Scientist: The target is a Peptidase M15C domain-containing protein, with this sequence: MTETLGQKQRRFTRMIGLLIEYAYQNGYELTFGDAYRDPRVHGQVGEKKSYSSAGSLHKQRLAVDFNLFRDGRYLTQTEDHRLLGEYWESLGGAWGGRFNDGNHYSLEHDGRR

The starting design is a 69-residue minibinder: MSEEELKRIAQELLKELEALLEKSKREGASNDKLIAVNTMVIDVRRMLQYRPYSEEILREIEREKRALQ

Where does it sit?

Colleague: On a site made mostly of loops, including target residues K48, S53, Y74, T76, F99 and D101, with strands contributing D65, N67, F69 and H104. The binder meets it mainly through helix 2. Every structure and binding outcome here is computed, and none is measured.

Scientist: Call the best design so far the parent. Does the L34→W design retain, exceed or fall short of the parent's binding?

Colleague: It is predicted to fall far short. L34, on helix 2, rests against target Y74. With tryptophan, the binder has no reliable placement, suggesting that the large ring does not fit.

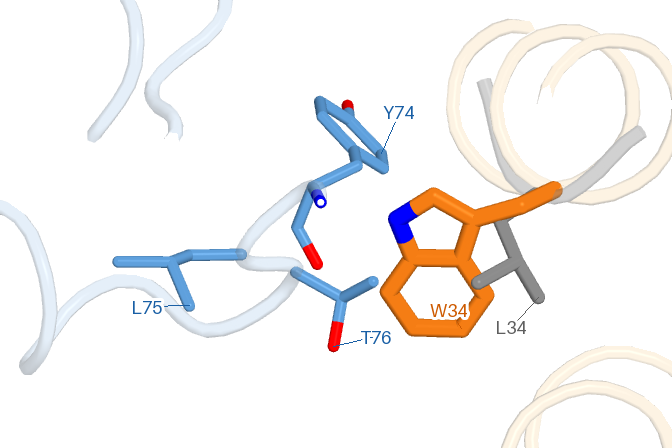
L34→W laid onto the parent's pose near target Y74, L75 and T76, with the old side chain gray, the new one orange and target residues blue. Each close-up shows one of several predicted models, with close polar atoms joined by dashes; the text goes by what most predictions agree on, which may be fewer bonds.

Scientist: Does R46→K help or hurt?

Colleague: It hurts predicted binding. R46, on helix 2, forms salt bridges with target D65 and D101, despite the target's positive R37 nearby. Lysine keeps the D101 bridge but loses D65, probably because its amine cannot span the acids as arginine's broad guanidinium group does.

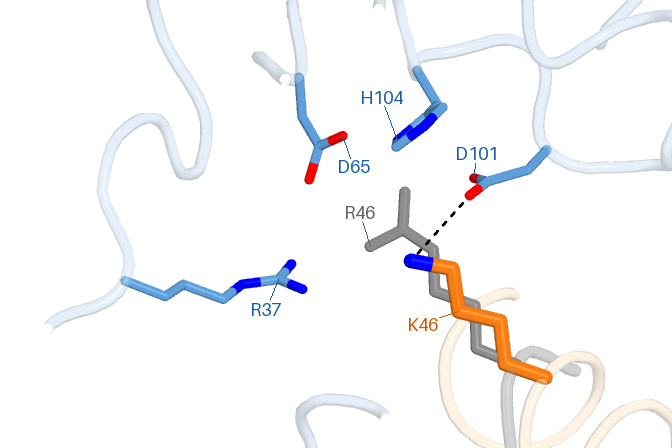
R46→K with target R37, D65, D101 and H104.

Scientist: If the Q49→L design were made, would it lose grip on the target?

Colleague: No, its predicted grip stays about the same. Q49, on helix 2, grazes target F99, and leucine only brushes F99, N100 and D101. Binder Y50 gains a hydrogen bond to target D101, without evident benefit.

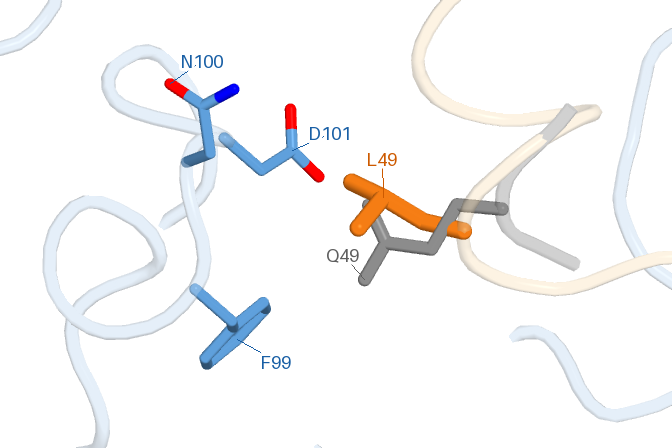
Q49→L beside target F99, N100 and D101.

Scientist: Weaker or stronger: the binder with N38→Y?

Colleague: Much weaker, in the prediction. N38, on helix 2, lies against target Y74 and T76 and hydrogen-bonds to Y74. Tyrosine keeps the packing but loses that bond, so extra bulk seems a poor substitute for a well-placed polar group.

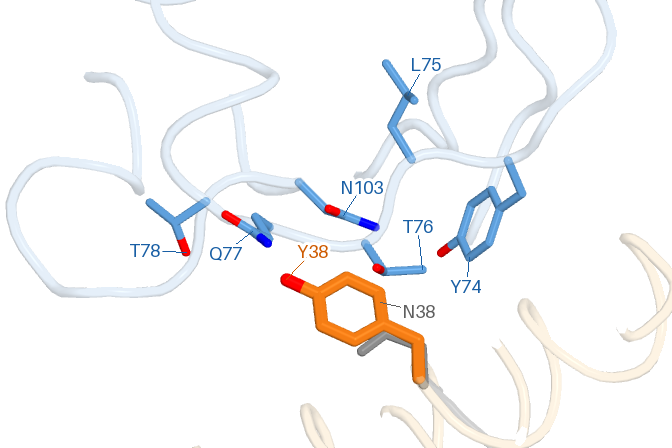
N38→Y near target Y74, T76 and N103.

Scientist: Does L34→F retain, exceed or fall short of the parent's binding?

Colleague: It falls far short, as modelled. Leucine's contact with target Y74 gives way to an uncertain binding arrangement. As with tryptophan, a rigid aromatic ring apparently suits this spot less than a smaller aliphatic chain.

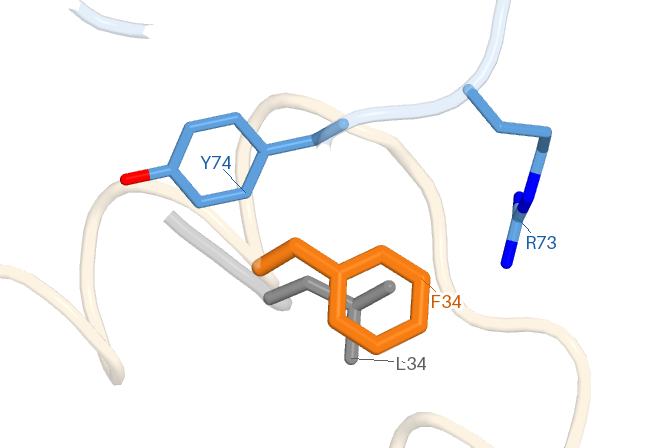
L34→F beside target R73 and Y74.

Scientist: Does E22→D help or hurt?

Colleague: Neither, by prediction. E22, on helix 1, only just reaches target Q77, and the shorter aspartate makes no lasting contact. That marginal touch appears dispensable.

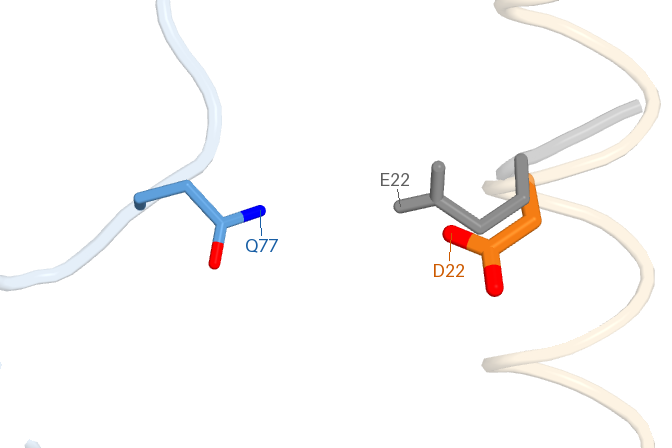
E22→D near target Q77.

Scientist: Would the binder lose grip with R46→L?

Colleague: Yes, its grip is expected to loosen greatly. Leucine still touches target D101 but, being uncharged, forms no salt bridge with it or D65. Binder I35 gains packing against target N67, and binder Q49 a hydrogen bond to target N100, but these apparently cannot replace the charge pairing.

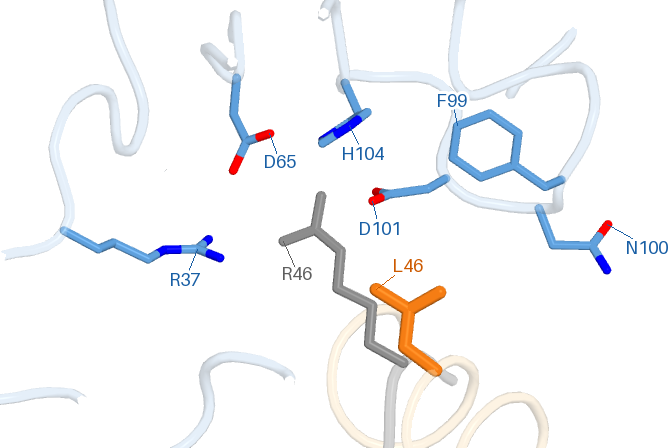
R46→L with target R37, D65, N100 and D101.

Scientist: Weaker or stronger: the binder with Q49→R?

Colleague: Stronger, the prediction says. Where glutamine skims target F99, arginine packs against it, although this brings it near the target's positive R113. Its long chain and flat, charged tip suit an aromatic neighbor, which plausibly outweighs the repulsion. This design becomes the parent.

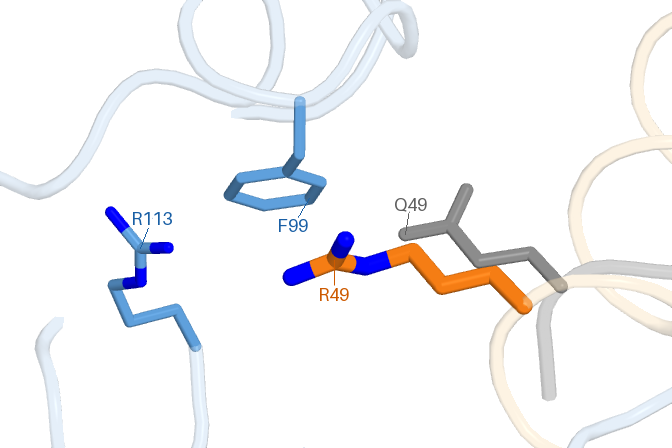
Q49→R with target F99 and R113.

Scientist: Does I35→D retain, exceed or fall short of this parent's binding?

Colleague: Its computed binding falls far short. I35, on helix 2, sits against the rings of target F69 and Y74. With aspartate, no dependable pose emerges, probably because burying a charge against that hydrophobic patch is costly.

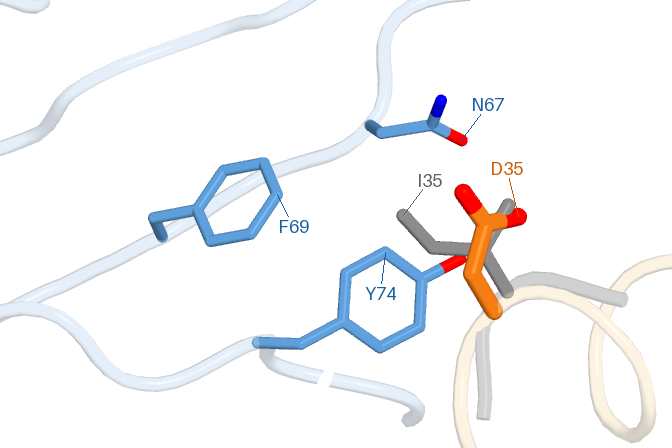
I35→D near target N67, F69 and Y74.

Scientist: Does V41→I help or hurt?

Colleague: Neither, as modelled. Valine and isoleucine both lack a persistent target contact at this helix 2 position. Binder N38 loses its packing against target T76 at little apparent cost.

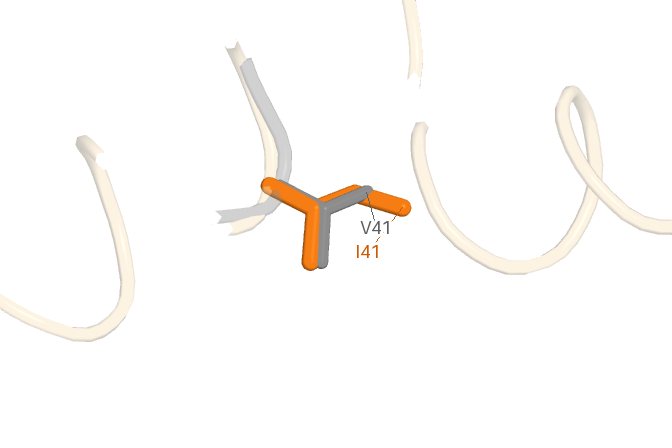
V41→I, with no target residue close enough to draw.

Scientist: If the P52→D design were made, would it lose grip?

Colleague: No, its predicted grip tightens greatly. P52, in the loop after helix 2, touches target K48. Aspartate keeps that contact, adds packing against target S53 and hydrogen-bonds to the backbone of target A54. A short carboxylate is well suited to accepting a bond from a backbone amide, which may explain the gain. Elsewhere, binder I35 picks up target N67, while binder N38 leaves target T76. The parent now carries Q49→R + P52→D.

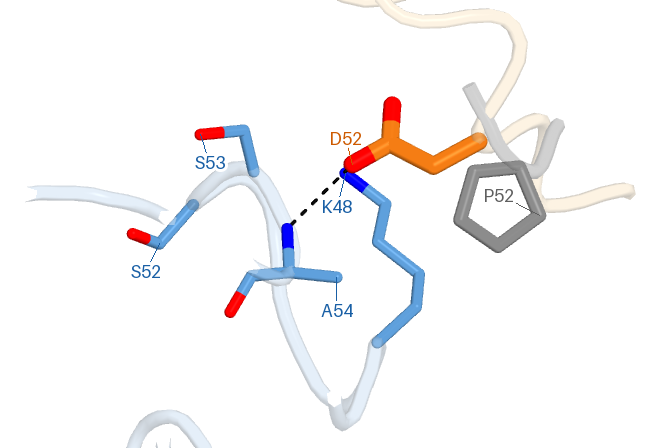
P52→D with target K48, S52, S53 and A54.

Scientist: Weaker or stronger: the binder with D52→A?

Colleague: Far weaker, by prediction. Alanine touches target Y51 but gives up K48, S53 and the bond to A54. New contacts, including binder M47 with target Y51 and a backbone hydrogen bond between binder R51 and target K48, do not compensate. This suggests that aspartate contributes more than the mere removal of proline.

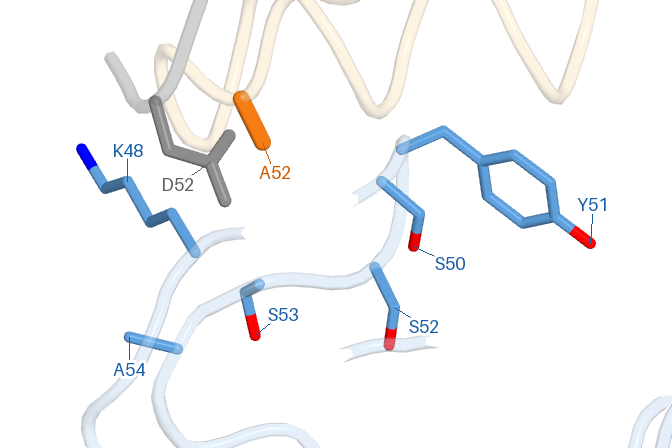
D52→A near target K48, Y51, S53 and A54.

Scientist: Does R46→Y retain, exceed or fall short of the parent's binding?

Colleague: It is expected to fall short. Tyrosine lies against target F99 and D101 and hydrogen-bonds to D101, but the salt bridges disappear. Among other shifts, binder I42 trades target N103 for D101, and binder Y50 loses target S53. A neutral hydrogen bond seems only a partial replacement for arginine's charge.

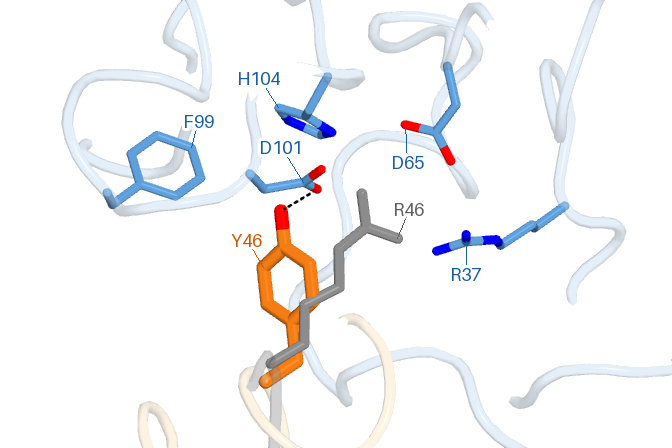
R46→Y with target R37, D65, F99 and D101.

Scientist: Does I35→V help or hurt?

Colleague: Neither, in the prediction. Valine loses target F69 but keeps N67 and Y74, and binder D52 gains a salt bridge with target K48. Unlike aspartate, a smaller hydrophobic residue appears acceptable at position 35. The parent keeps isoleucine.

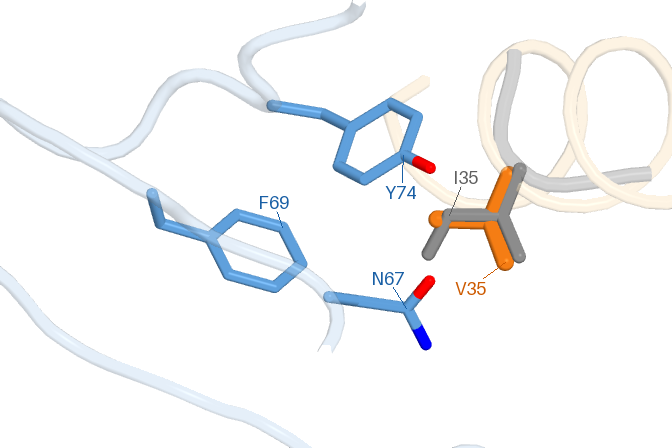
I35→V beside target N67, F69 and Y74.

Scientist: Would the S54→K mutation loosen the binder's grip?

Colleague: No, the modelled grip is about the same. This loop serine touches target K48, and lysine reaches K49 too, while binder D52 gains a salt bridge with target K48. Placing a positive side chain beside target lysines may offset those additions.

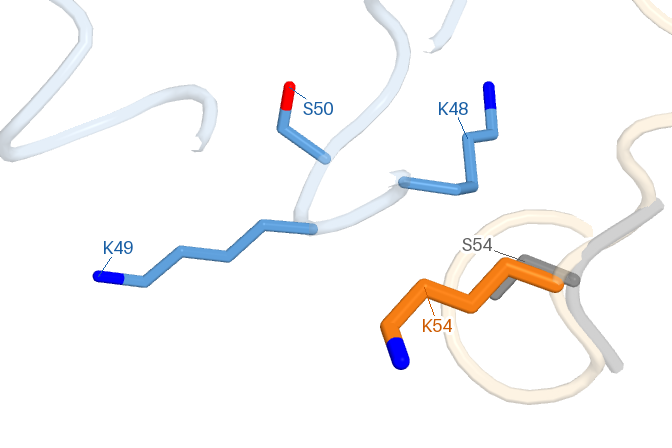
S54→K near target K48, K49 and S50.

Scientist: Weaker or stronger: the binder with N38→H?

Colleague: Neither, as computed. Histidine preserves the hydrogen bond to target Y74, packs against T76 and bonds to its backbone. Binder K25 also gains packing with target T76, while binder L34 loses target Y74. The contrast with tyrosine at position 38 suggests that keeping the Y74 bond matters.

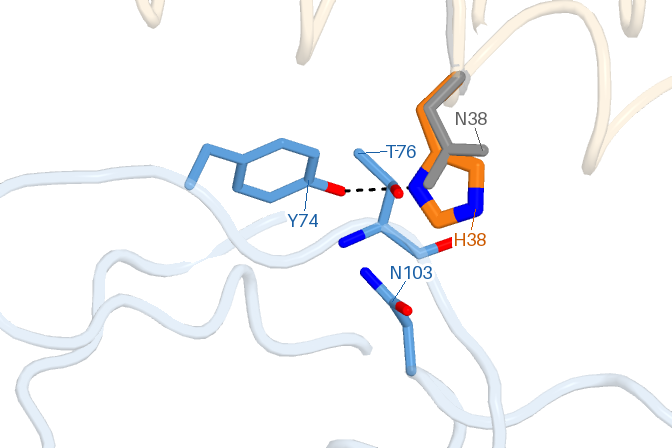
N38→H with target Y74, T76 and N103.

Scientist: Does Y50→H retain, exceed or fall short of the parent's binding?

Colleague: It is predicted to retain it. Either ring at this helix 2 position leans on target S53, so the smaller one seems sufficient. Binder D52 also gains a salt bridge with target K48, with no clear advantage.

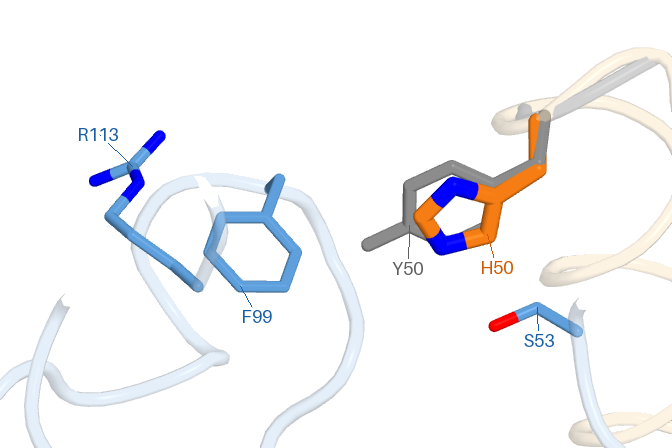
Y50→H near target S53, F99 and R113.

Scientist: Does D52→Y help or hurt?

Colleague: It hurts predicted binding badly. Tyrosine keeps target K48 but loses S53 and the backbone bond to A54. Binder I35 and I57 also lose target N67 and S50 respectively, though binder N38 gains packing and a backbone bond with target T76. Proline, alanine and tyrosine all lack the A54 bond, which supports its importance.

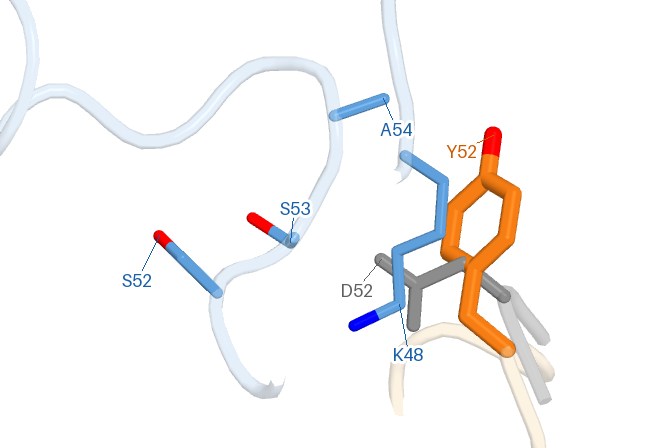
D52→Y with target K48, S52, S53 and A54.

Scientist: If the D43→S design were made, would it lose grip?

Colleague: No, its expected grip hardly changes. D43, on helix 2, touches target Y51, whereas serine has no stable contact. Binder I35 loses target N67, but binder N38 and D52 gain backbone-mediated hydrogen bonds with target T76 and K48 respectively, perhaps balancing the losses.

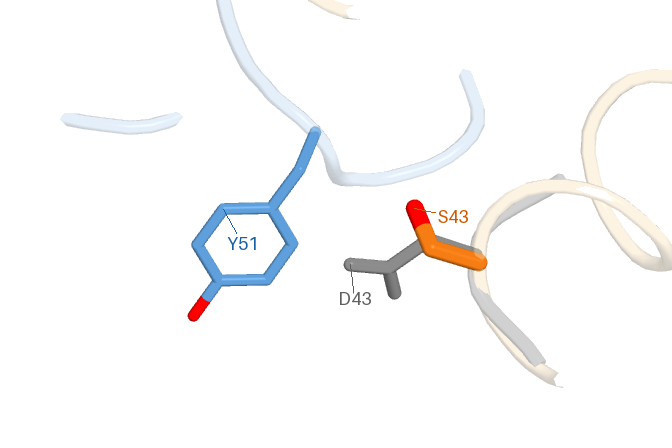
D43→S beside target Y51.

Scientist: Which design comes out best overall?

Colleague: The one carrying Q49→R + P52→D. Its predicted binding is far better than the starting design's, and its interface is modelled with confidence. Its sequence is: MSEEELKRIAQELLKELEALLEKSKREGASNDKLIAVNTMVIDVRRMLRYRDYSEEILREIEREKRALQ

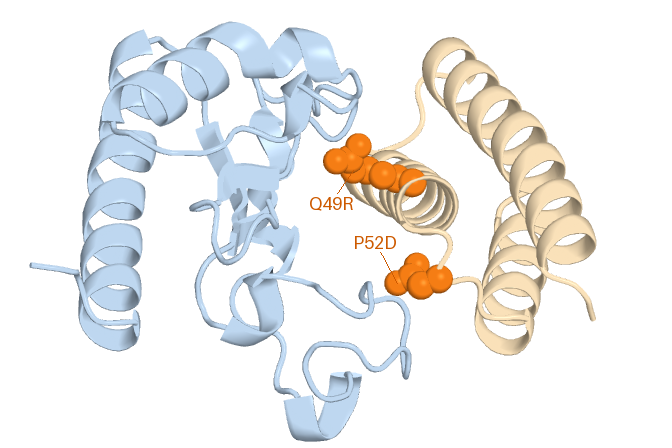
The final complex, with the target pale blue, the binder pale orange and the side chains of Q49→R + P52→D as orange spheres.

Scientist: So what does this target want from a binder?

Colleague: The predictions favor a helix that matches an aromatic patch at one end and an acidic patch farther along. Against target F69 and Y74, they favor aliphatic binder residues: leucine at 34, and isoleucine or valine at 35. Binder position 38 does best with a side chain that hydrogen-bonds to target Y74, either asparagine or histidine. Arginine is preferred at binder 46, bridging target D65 and D101, and at binder 49, lying against target F99. In the following binder loop, aspartate at 52 is strongly favored, probably for its bond to the backbone of target A54.

On the binder, the predictions argue against aromatic rings at 34, aspartate at 35, tyrosine at 38, and replacing D52 or R46, the latter even with lysine. The mutations at 22, 41, 43, 50 and 54 leave predicted binding about the same, so those positions appear more forgiving.